Mutating a minibinder against Bacillus subtilis YxjL

The binder covers a patch of YxjL, an uncharacterized transcriptional regulatory protein from Bacillus subtilis, formed by a helix near the N terminus, the start of a later helix and the neighboring loops. Aliphatic and aromatic side chains share this surface with charged and polar groups.

Target sequence: MNKDKIRVALADDQPLVREGFRYVINAQTDMTVSGEAGDGHDIIALAKQTKPDVILMDVQMPRCSGIEAAKDIMSALPNTKIVILTTFDTEEYVFEGIRAGAVGYLLKDTLPEELIDAIRAAARGEAIFRTVTAAKIISETFRAKQQTHAEELAEPFTKRELEVLQQMAYGLRNEDIAEKLFVSESTVKTHVHRILQKCNAQDRTQAVVFAIRNGIVQ

The binder is a 66-residue miniprotein that meets the patch with two helices.

Starting sequence: MSRPEKVRRFFRVSALFLKFAPFALAQEVRDNPGDSPRVLRRKLRRLARPLARPLARHVRTFLRNL

This is the structural model for those sequences.
């Protein structure tokens, strides 16, 4: 193996997707595919054995999700860079990717040039959050950090507010939170409103980011 | 997985795969700006040929599991 090449591992349960990524990646002079896995358990084992520079990690794989695999890999191999690839651009997946320590989050249908560029950026340790949802979260994180630094939390959260805030952090909408917590949707809306006021947050994304960053929710 | 979900996934995965040959050709054109149209057509065929087998296997697997 050329020691200047970025070593890329592919984790995706679709063989055709892996073939396509391999075709594009191996066409570049500065990178190579060093291994492939079709499920989360296999990519964990592969990563520990080969210690790739970058992993392109599909979220939905059999037996072990890409998010769970990313958490395990980051625990054992903090120098390996993980870029999450997904077909779904949802707050839940973006928040989960952030929690797992991924450096990047991309849609699978991104342009080949953007994929290659993201691999290079990830290898350098740069953050790559190039979906509409991820860009929004990054933007709100920057604003929430400025507001938190300038203002302190005036009131503690109630037990019920913490329960609601935790479900917000999982990406659940108010309707789903109501169902899970066995309350009305209007009750959830009241709690969300009070949560926003207590966080001095202008929207629920700001509140969720504040809560995750300060260890208030998981 | 339901049959409609299998069909949607099949076409989504197929469409993603078929983006890749034009990208490789565009890169080849950038690297060799003097190539004639005849040479470019020959290169496109050569670059596309190794993609046919994986795609054929993908179709066969889909039909077998449908």
């Amino acid at each position: 193996m050329n020691k200047d090449k970025i070593r890329v591992a592919l984790a995706d349960d679709q063989p055709l997707v892996r073939e396509g990524f391999r075709y594009v990646i191996n066409a570049q002079t500065d990178m190579t595919v060093s291994g492939e896995a079709g499920d989360g358990h296999d990519i964990i084992a592969l990563a520990k054995q080969t210690k790739p520079d970058v992993i392109l990690m599909d979220v939905q794989m059999p037996r072990c999700s890409g998010i769970e695999a990313a958490k395990d890999i980051m625990s054992a191999l903090p120098n390996t860079k993980i870029v999450i690839l997904t077909t779904f651009d949802t707050e839940e997946y973006v928040f989960e990717g952030i929690r797992a320590g991924a450096v990047g989050y991309l849609l699978k249908d991104t342009l080949p040039e953007e994929l290659i560029d993201a691999i290079r950026a990830a290898a350098r340790g740069e953050a790559i959050f190039r979906t509409v949802t991820a860009a929004k979260i990054i933007s709100e994180t920057f604003r929430a950090k400025q507001q938190t630094h300038a203002e302190e939390l005036a009131e503690p959260f109630t037990k019920r507010e913490l329960e609601v805030l935790q479900q917000m952090a999982y990406g659940l909408r108010n309707e789903d939170i109501a169902e899970k917590l066995f309350v009305s949707e209007s009750t959830v809306k009241t709690h969300v409103h009070r949560i926003l006021q207590k966080c001095n947050a202008q929207d629920r994304t700001q509140a969720v980011v504040f809560a995750i960053r300060n260890g208030i929710v998981q | 997985m339901s049959r409609p979900e299998k069909v949607r996934r099949f076409f989504r995965v197929s469409a993603l795969f078929l983006k890749f040959a034009p990208f490789a050709l565009a890169q080849e054109v950038r690297d060799n700006p003097g190539d004639s149209p005849r040479v470019l057509r020959r290169k496109l065929r050569r670059l596309a040929r190794p993609l046919a087998r994986p795609l054929a296997r993908h179709v066969r697997t889909f039909l077998r599991n449908l």

All structures here, and all verdicts on whether a mutation strengthens, weakens or maintains binding, come from computation rather than measurement. Each design is made from the best one so far, called the baseline, and compared with it.

1. The binder receives isoleucine in place of Val13 and isoleucine in place of Glu28, both in helix 1. Val13 rests against target Gln14, Leu16 and Val17, while Glu28 has no stable partner on the target. The pair is disfavored by the calculation and is dropped. No reliable bound arrangement emerges, so there are no new contacts to inspect. A larger side chain may crowd position 13, but either mutation could be responsible.

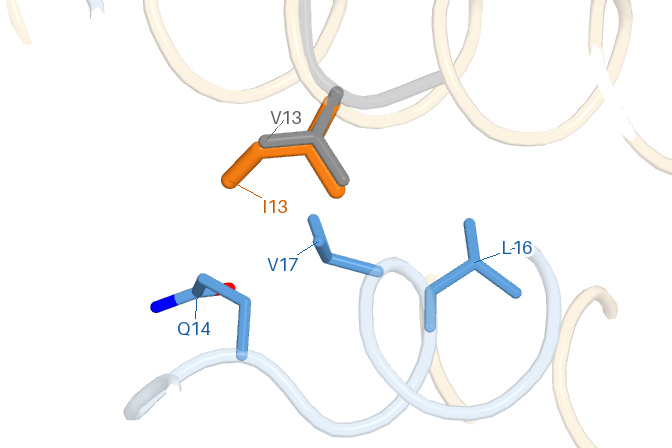
Isoleucine in place of binder Val13, with the old side chain gray, the new one orange and target Gln14, Leu16 and Val17 blue. These views use one predicted model apiece and draw its polar contacts as dashes; only those that persist from model to model count as bonds in the text.

2. This design puts glutamine in place of Phe20 in helix 1 and alanine in place of Pro54 in helix 2. Phe20 lies on target Gly20, Phe21, Val24 and Pro112, and Pro54 touches target Glu19. Predicted affinity is probably lower, and the starting design remains the baseline. Alanine still meets Glu19, while glutamine loses Pro112 and keeps the other partners. A polar amide may suit this hydrophobic site poorly, although its effect is not isolated.

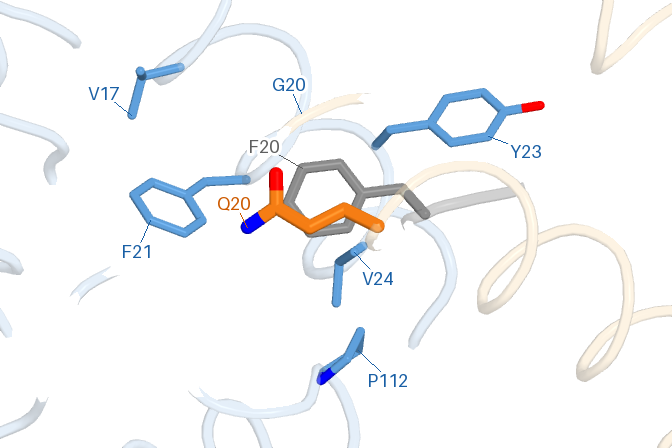
Glutamine in place of binder Phe20, with target residues including Gly20, Phe21, Val24 and Pro112.

3. The same positions now take tyrosine in place of Phe20 and serine in place of Pro54, altering the ring between target Phe21, Val24 and Pro112 and the residue beside target Glu19. The design is predicted to bind far more tightly and becomes the baseline. Tyrosine keeps the old ring's contacts, reaches target Leu115 and forms a hydrogen bond to the backbone of target Thr110. Serine forms a hydrogen bond to Glu19. Fuller packing and the added polar contacts are plausible contributors, but this comparison cannot divide the credit.

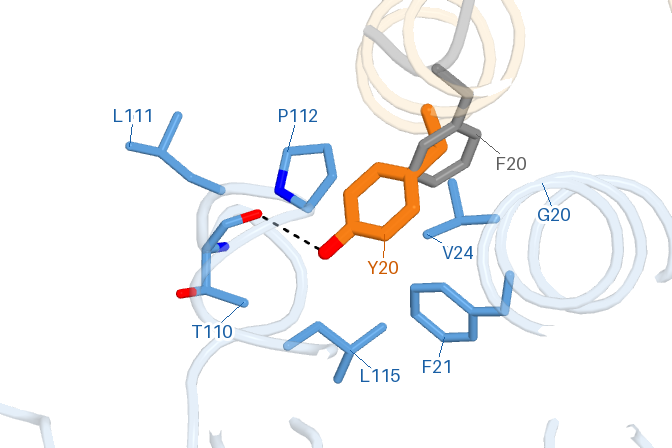
Tyrosine in place of binder Phe20, with target residues including Phe21, Val24, Thr110, Pro112 and Leu115.

4. Next come leucine in place of Glu28 and alanine in place of Pro50. Glu28 makes no lasting target contact, and Pro50, in helix 2, only grazes target Glu19 and Tyr23. The combination is predicted to be beneficial, and both mutations are carried forward. Leu28 stays off the interface, while Ala50 lies against Tyr23 and hydrogen-bonds to it through its own backbone. Binder Phe17, Leu47 and Ser54 also gain contacts with that tyrosine. Removing proline may let helix 2 settle around the ring, though leucine could contribute by stabilizing helix 1.

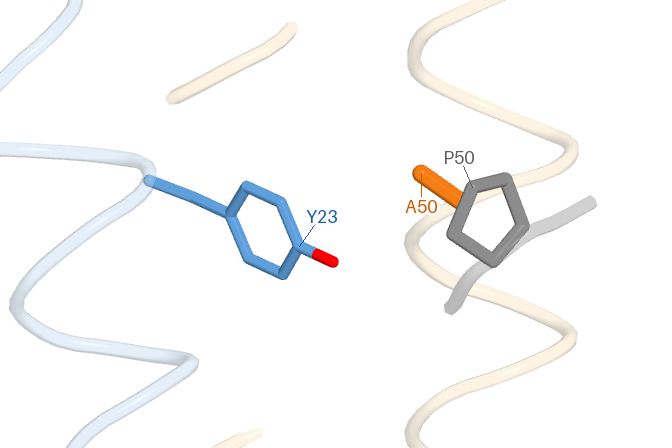
Alanine in place of binder Pro50, beside target Tyr23.

5. The mutation here is valine in place of Ala24, a helix 1 residue that touches target Tyr23. Predicted affinity is slightly higher, so valine joins the baseline. It retains Tyr23 and also reaches target Val24, while a few contacts elsewhere disappear, including the hydrogen bond from binder Ser54 to Tyr23. The extra hydrophobic surface may just outweigh those losses.

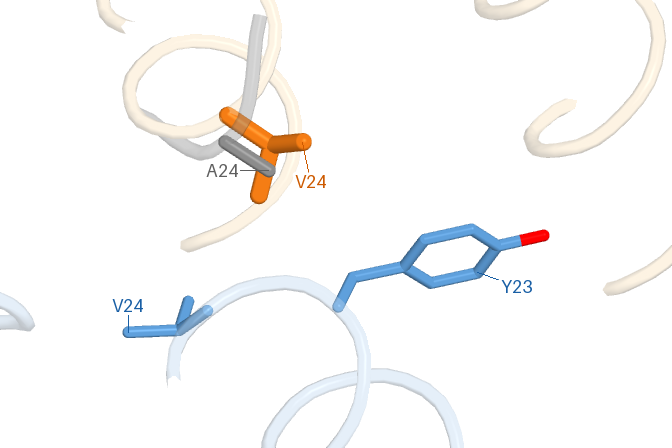
Valine in place of binder Ala24, with target Tyr23 and Val24.

6. This design combines valine in place of Tyr20 with phenylalanine in place of His58. Tyr20 contacts target Phe21, Val24, Pro112, Leu115 and the Thr110 backbone, and His58, in helix 2, leans on target Leu16. The result is predicted to bind more weakly, and neither mutation is kept. Phenylalanine preserves the Leu16 contact, but valine reaches only target Gly20 and Val24. An underfilled site at position 20 is the likelier cause, although the mutations are not tested separately.

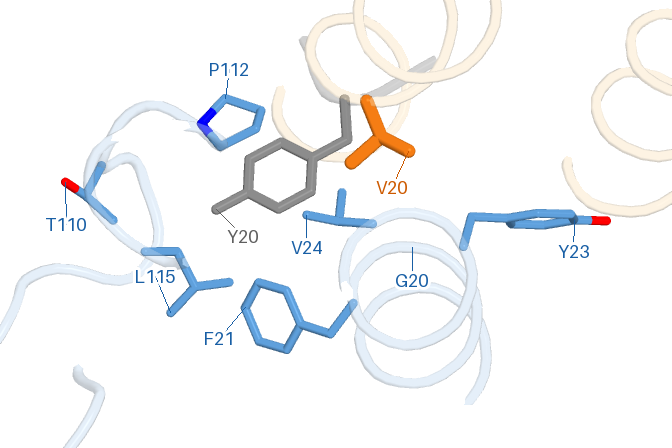
Valine in place of binder Tyr20, with target residues including Gly20, Phe21, Val24, Thr110, Pro112 and Leu115.

7. Proline in place of Ser54 restores the starting residue where serine hydrogen-bonds to target Glu19. The reversal is predicted to be neutral, and the baseline keeps serine. Proline touches Glu19 without that bond, and the salt bridge from binder Arg57 to Glu19 is also lost. These polar contacts therefore seem dispensable, which indirectly points to tyrosine as the main contributor in design 3.

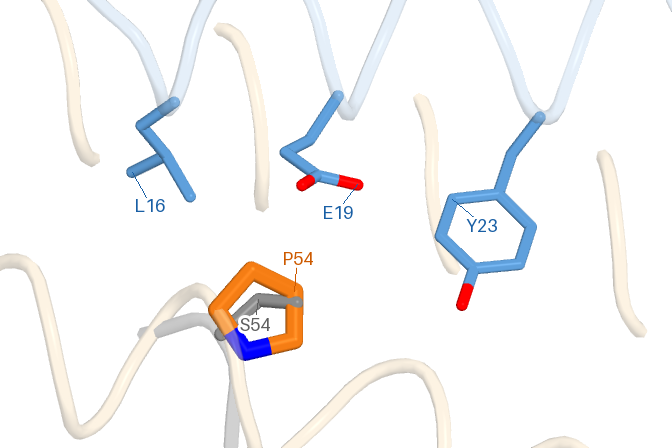
Proline in place of binder Ser54, with target Leu16, Glu19 and Tyr23.

8. Helix 1 receives asparagine in place of Arg9 and isoleucine in place of Phe17. Arg9 forms a salt bridge with target Asp13 and touches Gln14, while Phe17 spreads across target Leu16, Glu19, Gly20 and Tyr23. The calculation strongly disfavors this design, and it is discarded. The binder can no longer be placed on the target with confidence. Asparagine lacks arginine's charge and reach, and isoleucine lacks a flat ring to lay over a glycine, so either loss, or both, may be to blame.

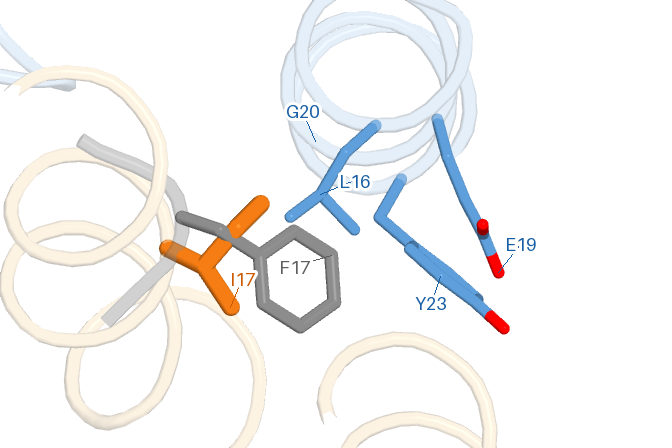
Isoleucine in place of binder Phe17, with target Leu16, Glu19, Gly20 and Tyr23.

9. This design has alanine in place of Pro22, which sits within helix 1 and has no persistent contact with the target. Predicted affinity is higher, and the mutation is adopted. Alanine does not engage the target either, but binder Gln27 gains hydrogen bonds to target Gln28 and the backbone of target Ala27, while binder Val24 slips away from target Val24. Proline cannot donate a backbone hydrogen bond and tends to bend helices, so a more regular helix is a likely explanation.

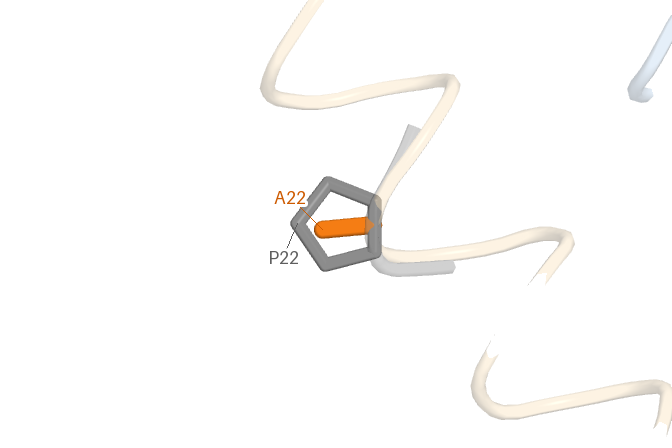
Alanine in place of binder Pro22, with no target residue near enough to be drawn.

10. Helix 2 takes valine in place of Leu51, whose side chain rests on target Tyr23. The mutation is predicted to be deleterious, so leucine stays. Valine only brushes the ring, and contacts gained elsewhere do not compensate. Its shorter side chain probably covers the tyrosine too poorly, and its branching next to the backbone is also less suited to a helix.

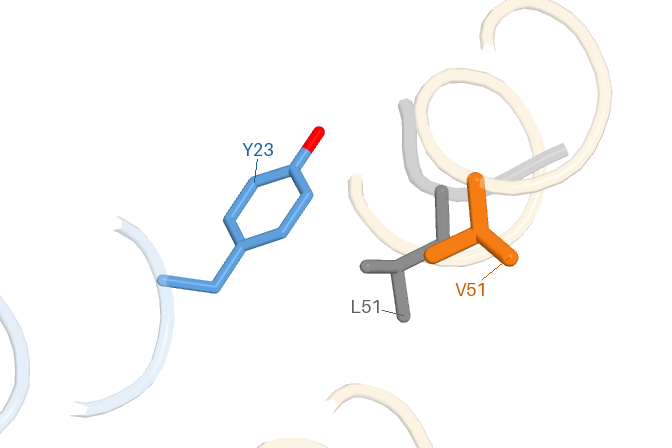
Valine in place of binder Leu51, beside target Tyr23.

11. With isoleucine in place of Tyr20, the mutation falls on the residue spanning target Gly20, Phe21, Val24, Pro112 and Leu115 and bonding to the Thr110 backbone. This design is predicted to bind more weakly, and the baseline stands. Isoleucine holds on to Gly20, Phe21 and Val24 but loses the rest. Hydrophobic character alone appears insufficient here, and the side chain may need to extend across to Pro112.

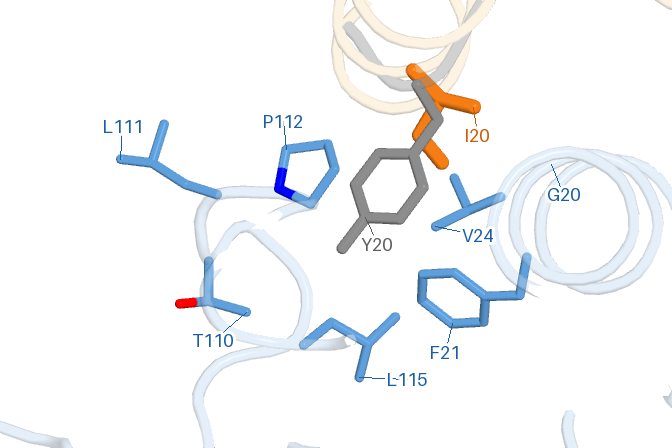
Isoleucine in place of binder Tyr20, with target residues including Gly20, Phe21, Val24 and Pro112.

12. Helix 1 now carries tyrosine in place of Leu16 and serine in place of Lys19. Binder Leu16 lies against target Lys108, while Lys19 touches target Pro112 and holds target Asp109 through a salt bridge and a hydrogen bond to its backbone. Predicted affinity is lower, and the pair is set aside. The new tyrosine meets Lys108 and Asp109, but serine loses Asp109 and scarcely reaches Pro112. Binder Tyr20 also loses target Leu115 and moves its hydrogen bond from the Thr110 backbone to that of Lys108. The cost could come from the missing lysine, from the bulkier residue disturbing Tyr20, or from both.

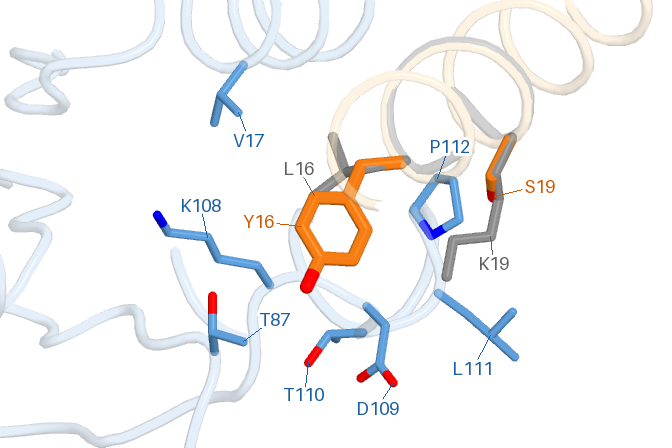
Tyrosine in place of binder Leu16 and serine in place of binder Lys19, with target residues including Lys108, Asp109, Thr110 and Pro112.

13. The binder takes alanine in place of Ser54, a hydrogen-bond partner of target Glu19. Predicted affinity is essentially unchanged, and serine is retained. Alanine makes only glancing contact with target Leu16 and Glu19. Together with design 7, this suggests that the serine hydroxyl adds little, perhaps because water can satisfy the glutamate just as well.

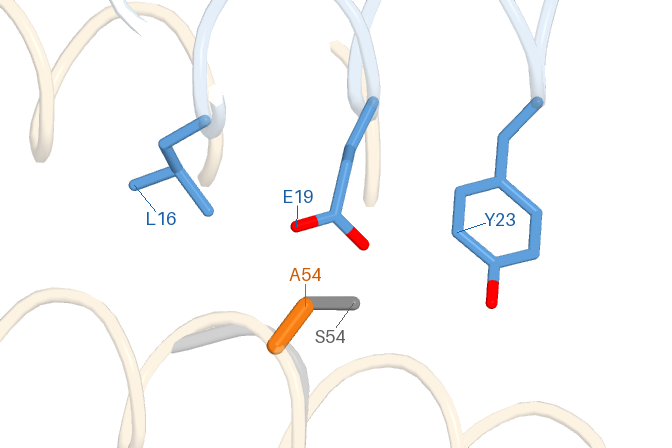
Alanine in place of binder Ser54, with target Leu16, Glu19 and Tyr23.

14. This design places tyrosine in place of His58, whose ring sits against target Leu16. The calculation neither favors nor disfavors it, so the baseline keeps histidine. Tyrosine makes the same contact, suggesting that either ring covers the leucine adequately.

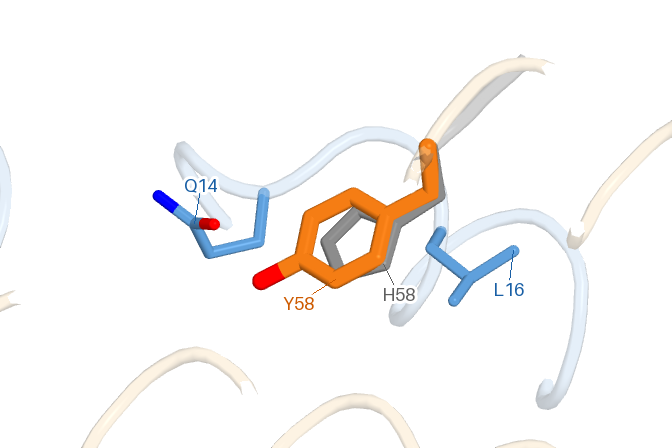
Tyrosine in place of binder His58, with target Gln14 and Leu16.

15. The mutation is leucine in place of Tyr20, which bridges from target Gly20, Phe21 and Val24 to Thr110, Pro112 and Leu115. It is predicted to be neutral, and tyrosine stays. Leucine gives up Leu115 and the Thr110 hydrogen bond, so neither seems essential. Unlike glutamine, valine and isoleucine, it still reaches Pro112, which may be why it is tolerated. The original phenylalanine also reaches Pro112, however, so the contacts do not fully explain the large gain in design 3.

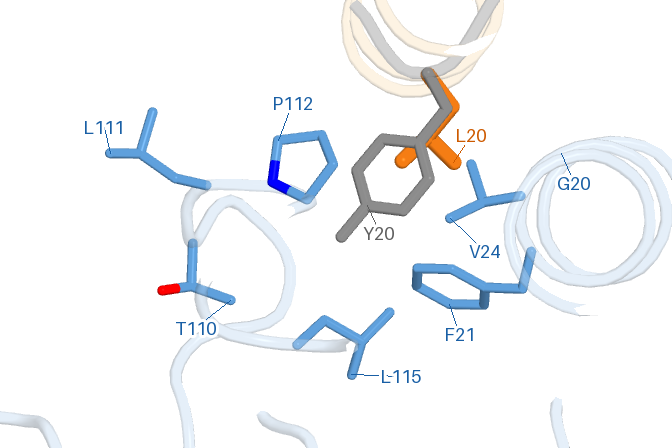
Leucine in place of binder Tyr20, with target residues including Phe21, Val24, Thr110, Pro112 and Leu115.

16. Helix 1 receives isoleucine in place of Val7, a residue with no consistent target contact. Predicted binding is about the same, and the mutation is not adopted. Isoleucine likewise stays clear of the target, as might be expected of a conservative exchange outside the interface.

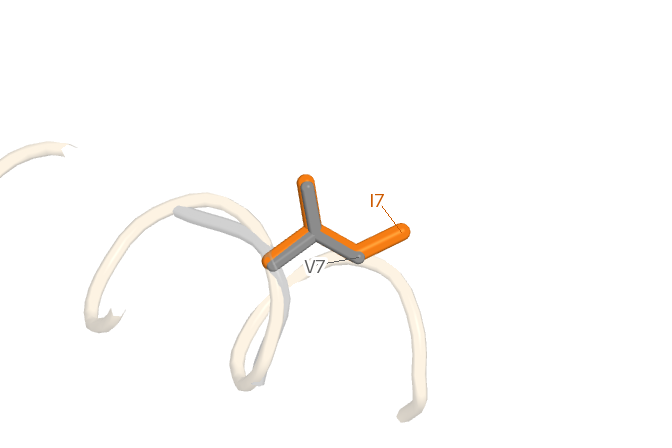
Isoleucine in place of binder Val7, with no target residue near enough to be drawn.

The best design overall is design 9, which is predicted to bind far more tightly than the starting one and has a confidently modelled interface. It carries tyrosine in place of Phe20, alanine in place of Pro22, valine in place of Ala24, leucine in place of Glu28, alanine in place of Pro50 and serine in place of Pro54.

Final sequence: MSRPEKVRRFFRVSALFLKYAAFVLAQLVRDNPGDSPRVLRRKLRRLARALARSLARHVRTFLRNL

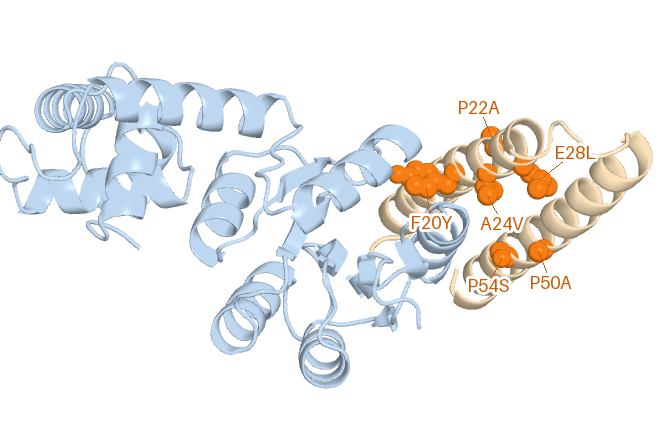
The whole final complex, with the target pale blue, the binder pale orange and the side chains that differ from the start shown as orange spheres.

Against this target, the predictions favor a side chain at binder position 20 that spans from target Phe21 and Val24 to Pro112, with tyrosine and leucine about equally suitable. They also favor hydrophobic cover for target Tyr23, supplied by binder Leu51 and, with a slight benefit, valine at position 24. Alanine is preferred to proline at binder position 22, and alanine at 50 is favored together with leucine at 28. Binder Arg9, Val13, Leu16, Phe17 and Lys19 form much of the remaining interface, with the basic residues near target aspartates and the hydrophobic ones on nonpolar surface. They appear worth keeping, although each is mutated only as part of a pair. There is more freedom at binder position 54 (serine, alanine or proline), 58 (histidine or tyrosine) and 7 (valine or isoleucine). The predictions argue against shortening Leu51 to valine and against isoleucine at position 20, with less certain evidence against valine or glutamine there.